Biochemist: A tryptophan sits in a loop at this site on the target, a HIT domain-containing protein from Pseudomonadota. Our binder is a nanobody, numbered sequentially along its chain.

Target: MPACPLCDTPGGTILWQDDFCRVVLADEPDYPGFLRVILAAHVKEMSDLAPADQQRLLQVVLATEAALREVVAPHKVNLASLGNLVPHLHWHVIPRFTDDPHFPNAVWGVRQRDTPRAAAPDLDARLGAALRRRLGRAQETE

Starting nanobody: EVQLVESGGGVVQPGGSLRLSCVASRIDLEFIIMAWYRQTPGNQRDWLATIDTGGNTKYADSVKGRFTVSRDNAKNTVYLQMNSLRPEDTALYYCRDPFGYYWGQGTLVTVSS

Predicted structure:
Amino acid sequence: MPACPLCDTPGGTILWQDDFCRVVLADEPDYPGFLRVILAAHVKEMSDLAPADQQRLLQVVLATEAALREVVAPHKVNLASLGNLVPHLHWHVIPRFTDDPHFPNAVWGVRQRDTPRAAAPDLDARLGAALRRRLGRAQETE
Amino acid sequence: EVQLVESGGGVVQPGGSLRLSCVASRIDLEFIIMAWYRQTPGNQRDWLATIDTGGNTKYADSVKGRFTVSRDNAKNTVYLQMNSLRPEDTALYYCRDPFGYYWGQGTLVTVSS
Repeated sequence: MPACPLCDTPGGTILWQDDFCRVVLADEPDYPGFLRVILAAHVKEMSDLAPADQQRLLQVVLATEAALREVVAPHKVNLASLGNLVPHLHWHVIPRFTDDPHFPNAVWGVRQRDTPRAAAPDLDARLGAALRRRLGRAQETE
Repeated sequence: EVQLVESGGGVVQPGGSLRLSCVASRIDLEFIIMAWYRQTPGNQRDWLATIDTGGNTKYADSVKGRFTVSRDNAKNTVYLQMNSLRPEDTALYYCRDPFGYYWGQGTLVTVSS
């Protein structure tokens, strides 16, 4: 069985986690606040989950978008599941600005500009707090 | 899983040149946009250069005219040719595909007299 980076590592800095999934801050210097919602189990497709679990995962995705909007206030949020090379369910939750490096392209497309964007020093703490207000504490969900 | 391995770093005097290499496995670089970044201690990684699937390139202003990104699809390798090196180019250098979930160890470039 091939190694899976999302089974073998957290996939970023963990901001919130329960036994079902985790929300991580990706190490993406071009996009401070780039978040991923990562299913704990190695499951390939959304339709491989029972309907209740599909809804549970999407509720976390939407709470993550809300936290990102509160803390970062982006022009737009992009939501994408993809996973062609990492077939382990995860959702990207990406803050977009009209002057970001790739706008209007997807972040995986052709870069448009050199626009450095510094992360606020307390970004991970603020995102973590916003997530906990919306999703609760990890030990409280066990 | 996709692996990208950076190499070619070293110690060089100001004005010198180095060529960095990024060798990929388990993915065909011909079909991937690739980028170079660098990082100094205590700072986030800075974007330097991108090469798209058609061979078109873009550069950060700080390196334009001095650095050249290229690829050799037969070797599944992307290069960064660095010329006219300055002390402020001292950093760890990383290659990245946009679908990656990790940063590699990087390759250290030190520019000092």

How do they meet?

Structural biologist: That tryptophan, Trp108, lies against Pro98 and Phe99 of the binder's CDR3 loop. The binder's Arg96 and framework Arg45 form salt bridges with the target's Glu28 and Asp27, respectively. All structures and binding outcomes here are computational predictions, not assay results.

Biochemist: So if I introduce F99L and G100F in CDR3, does binding go down?

Structural biologist: Yes, it is predicted to drop. Leu99 still meets the target's Trp108, but Phe100 only grazes its Leu85, and the binder's Pro98 loses a backbone hydrogen bond to Trp108. Replacing a flexible glycine may distort the loop, though either swap could be responsible.

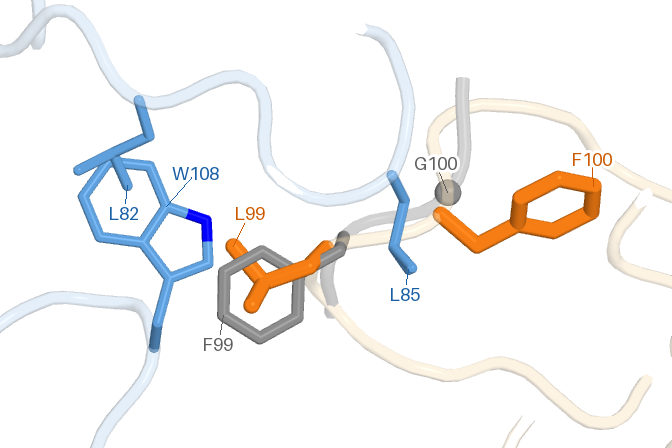
F99L and G100F near the target's Leu85 and Trp108, with old side chains gray, new ones orange and target residues blue. In every panel, a dashed line is a polar contact in that particular model; a bond that most other predictions lack is treated as absent in the text.

Biochemist: What happens to binding in the R96N, F99L variant?

Structural biologist: It likely falls sharply. Asparagine lacks the charge for Arg96's salt bridge to the target's Glu28. The complex can't be placed reliably, so the new contacts are unknown, and I can't separate the swaps.

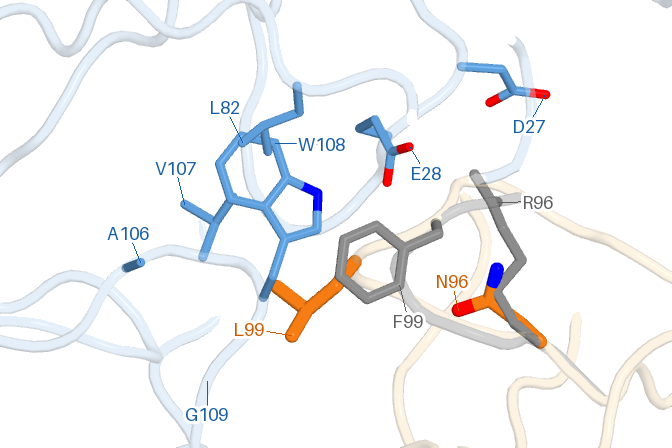
R96N and F99L laid onto the earlier design's pose, near the target's Glu28 and Trp108.

Biochemist: Would F99W disrupt binding to the target?

Structural biologist: No, predicted binding looks undisturbed. The larger ring keeps the target's Trp108 and also reaches its Leu82. There seems to be room, but no clear reward, so we keep the starting design.

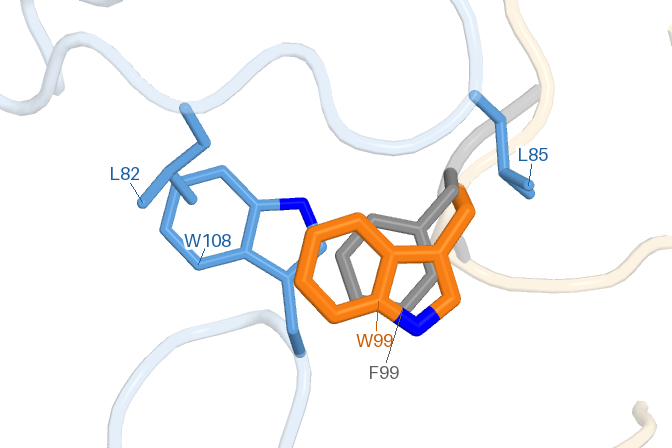
F99W beside the target's Leu82, Leu85 and Trp108.

Biochemist: If I introduce R96L alone, does binding go down?

Structural biologist: Yes, steeply in the prediction, and again no trustworthy arrangement emerges. Leucine cannot pair with the target's Glu28. This swap stands alone, which suggests the arginine's salt bridge anchors the binder.

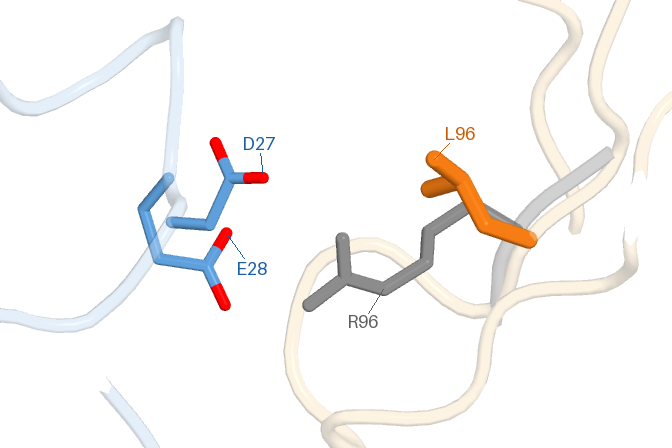
R96L laid onto the earlier design's pose, near the target's Asp27 and Glu28.

Biochemist: What happens with P98R and F99Y together?

Structural biologist: Binding likely goes up, and this variant becomes the current lead. Both positions stay against the target's Trp108. Arg98 hydrogen-bonds to the backbone of Trp108 and Gly109, while Tyr99 adds a backbone hydrogen bond to the target's Arg36. The binder's Ile32 and Tyr101 also pick up the target's Leu85, though some packing elsewhere is lost. The loop may sit better, but neither swap alone can take the credit.

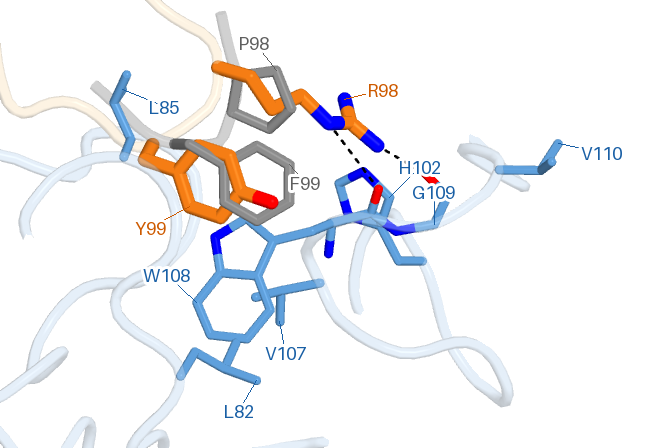
P98R and F99Y near the target's Leu85, Trp108 and Gly109.

Biochemist: Would R96T with Y99I disrupt that lead's binding?

Structural biologist: Yes, the prediction has it badly disrupted. Thr96 gives up the target's Glu28 and finds no lasting partner. Ile99 only brushes the target's Trp108 and loses the bond to its Arg36. The missing salt bridge fits the earlier losses at 96, though both swaps may contribute.

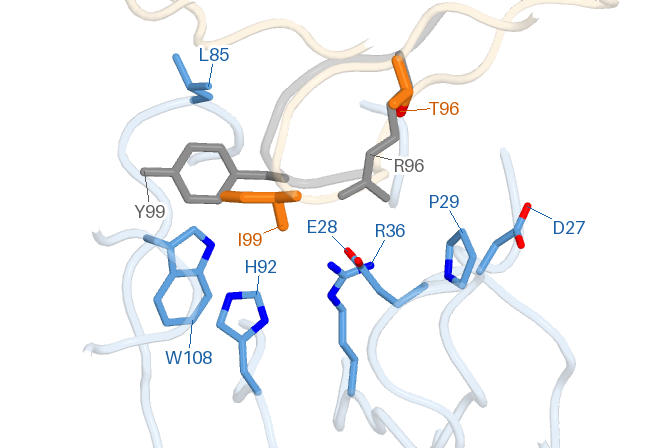
R96T and Y99I near the target's Glu28, Arg36 and Trp108.

Biochemist: So if I introduce Y101L in CDR3, does binding go down?

Structural biologist: Yes, it is expected to drop a long way. Tyr101 rests against the target's Pro5, Arg36, Leu85 and Val86 and hydrogen-bonds to its His90. Leucine keeps Arg36 and Val86 and adds Leu6, but loses the rest. The binder's Tyr99 also loses its bond to Arg36, so this branched side chain may unsettle the loop.

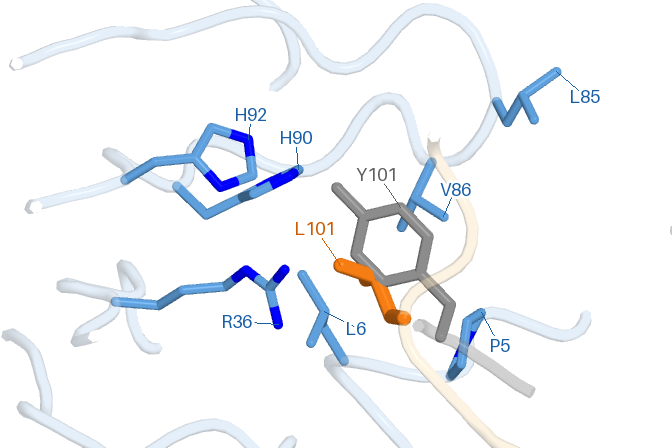
Y101L among the target's Pro5, Leu6, Arg36, Val86 and His90.

Biochemist: What happens to binding in the Y102I variant?

Structural biologist: It likely goes far down. The binder's Tyr102 leans on the target's Pro5, in a helix, whereas isoleucine makes no consistent contact. The binder's Arg98 also loses its hold on the target's Trp108, so I suspect the ring helps position CDR3.

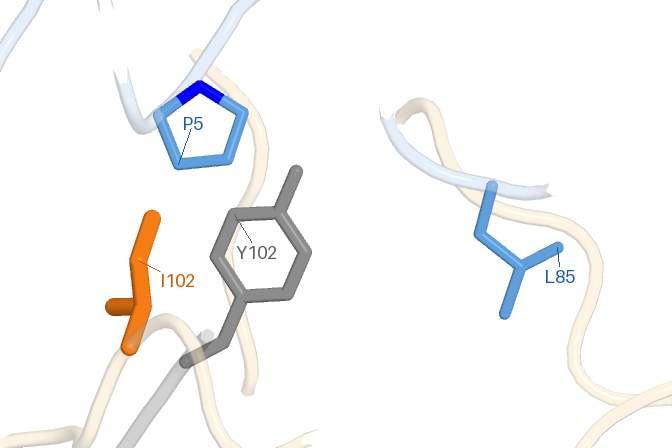
Y102I near the target's Pro5 and Leu85.

Biochemist: Would Y99K plus Y102L disrupt binding?

Structural biologist: Yes, severely, by prediction. Lys99 still touches the target's Trp108 but loses the bond to its Arg36, while Leu102 meets its Pro5 and Thr9. The binder's Arg98 trades a hydrogen bond to Trp108 for one to the target's His102. New contacts apparently don't compensate, and the blame could lie with either swap.

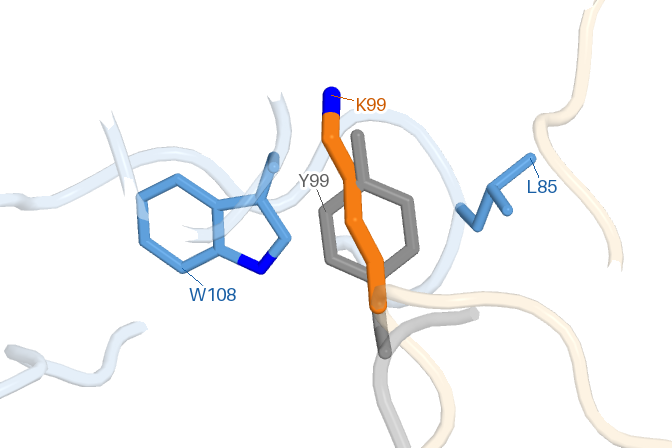
Y99K beside the target's Leu85 and Trp108.

Biochemist: If I introduce R98A and Y99L, does binding go down?

Structural biologist: No, it holds steady in the model, and the current lead stays. Ala98 loses arginine's hydrogen bonds and hardly reaches the target's Trp108. Leu99 keeps Trp108 and the backbone bond to the target's Arg36, and adds its Leu85. So Arg98 seems dispensable, at least alongside this leucine.

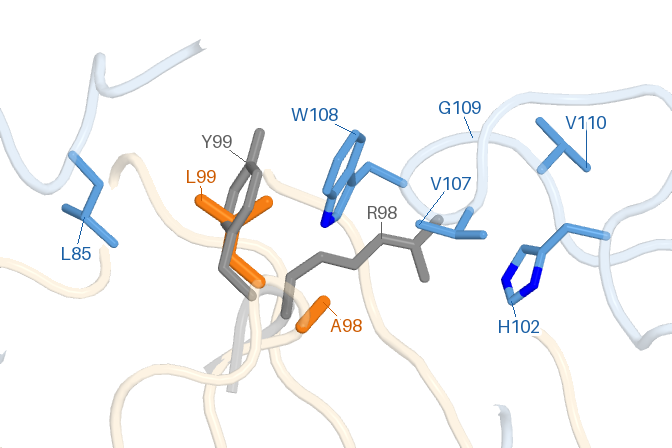
R98A and Y99L near the target's Leu85, Trp108 and Gly109.

Biochemist: What happens in the Y99R variant?

Structural biologist: Binding likely goes down. Arg99 stays against the target's Trp108 but loses the bond to its Arg36, and the binder's Arg98 slips off Trp108. A positive charge may be unwelcome on this largely nonpolar patch, with Arg36 nearby.

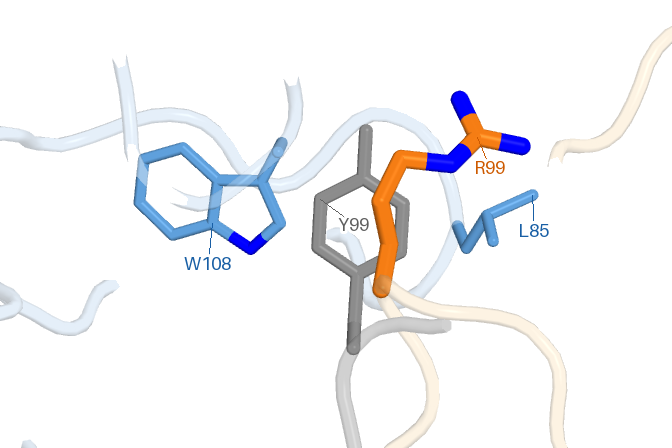
Y99R beside the target's Leu85 and Trp108.

Biochemist: Would K58Q, in CDR2, disrupt binding?

Structural biologist: No, it is predicted to enhance binding, and it joins the current lead. Lys58 lay against the target's Arg111, setting like charges together. Glutamine keeps that contact and adds a hydrogen bond to Arg111's backbone. The new bond, relief of repulsion, or both could explain the gain.

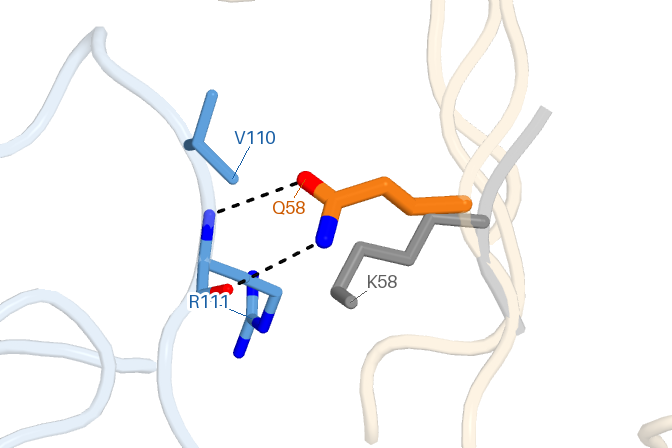
K58Q beside the target's Val110 and Arg111.

Biochemist: So if I introduce Y101N, does binding go down?

Structural biologist: Yes, the modelled binding drops. Tyrosine's contacts with the target's Pro5, Val86 and His90 vanish, and asparagine only skims its Glu28 and Arg36. It is probably too short and polar to fill this spot.

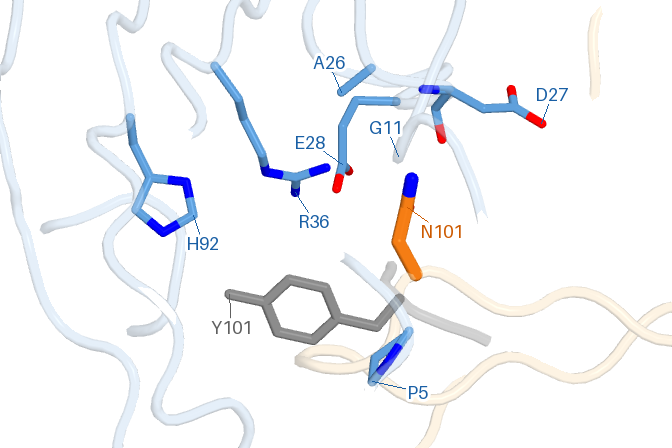
Y101N near the target's Pro5, Glu28 and Arg36.

Biochemist: What happens to binding in the Y102H variant?

Structural biologist: It likely stays put, so we keep tyrosine. The histidine touches the target's Pro5 more lightly, yet is tolerated where isoleucine wasn't. A flat ring may matter more than tight contact with Pro5.

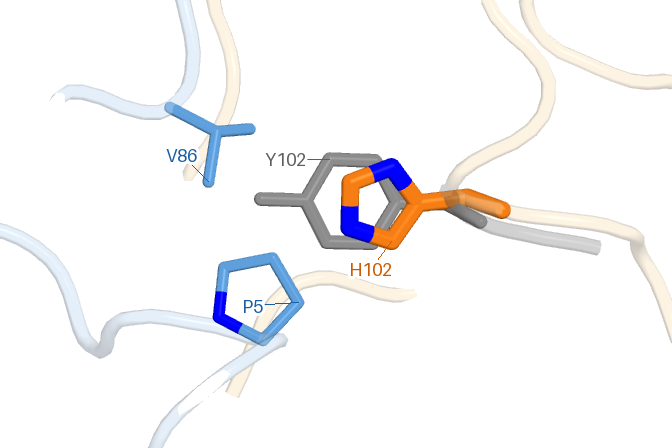
Y102H near the target's Pro5 and Val86.

Biochemist: Would Q58E disrupt binding?

Structural biologist: No, computed binding looks about the same, and glutamine stays. Glutamate keeps the hydrogen bond to the backbone of the target's Arg111, but packs less and forms no salt bridge. An opposite charge seems to add nothing here.

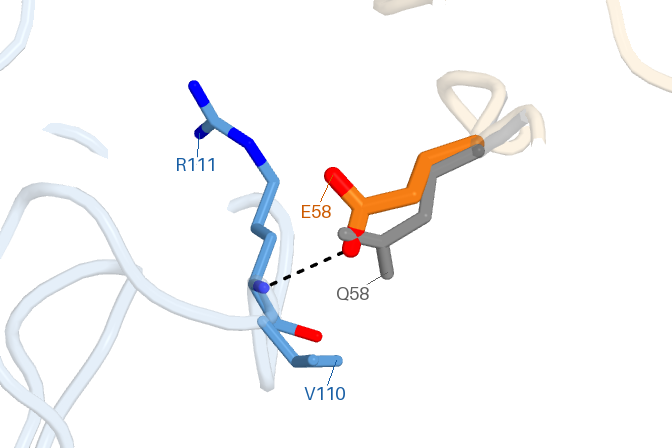
Q58E beside the target's Val110 and Arg111.

Biochemist: If I introduce Y101M, does binding go down?

Structural biologist: No, it is predicted to go up, making this the current lead. Methionine gives up the target's His90 but keeps its Pro5, Arg36 and Val86 and adds its Leu6. In this design, the binder's Tyr99 hydrogen-bonds to the target's His90, His92 and Gly83 backbone. A slim, flexible chain at 101 may leave room for that. Leucine's own contacts were similar, so shape may separate them, though that variant also still carried Lys58.

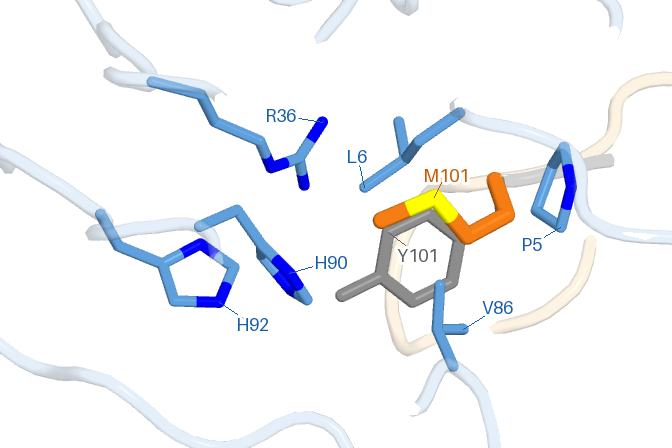
Y101M among the target's Pro5, Leu6, Arg36, Val86, His90 and His92.

Biochemist: Which design is best overall?

Structural biologist: That one, carrying K58Q, P98R, F99Y and Y101M. Its predicted binding is far better than the starting nanobody's, and the interface is modelled with confidence.

Final nanobody: EVQLVESGGGVVQPGGSLRLSCVASRIDLEFIIMAWYRQTPGNQRDWLATIDTGGNTQYADSVKGRFTVSRDNAKNTVYLQMNSLRPEDTALYYCRDRYGMYWGQGTLVTVSS

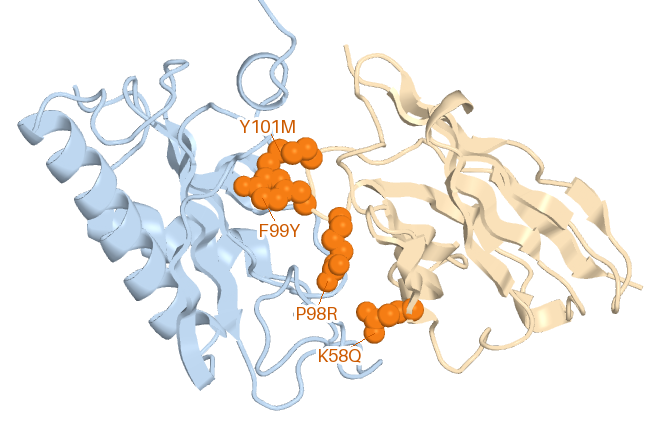
The final complex, with the target pale blue, the binder pale orange and side chains that differ from the start as orange spheres.

Biochemist: What does this target want from a binder?

Structural biologist: The predictions favor arginine at binder position 96, paired with the target's Glu28. At 99 they favor an uncharged ring or, in the right company, leucine against the target's Trp108, with the best design's tyrosine also reaching its His90 and His92. Arg98 bonds to the loop around Trp108 but appears replaceable.

Position 101 does best with methionine against the target's Pro5, Leu6, Arg36 and Val86, and 102 suits a ring near Pro5. At 58, glutamine or glutamate can hydrogen-bond to the target's Arg111 backbone. The framework's Tyr37, Arg45 and Trp103 hold the target's Asp27 to Asp30 stretch, and its Trp47 meets the target's Arg111 and Asp114, though none of these was varied.

The predictions argue against giving up Arg96, and against positive charge at 58 or 99, leucine or asparagine at 101, and isoleucine at 102.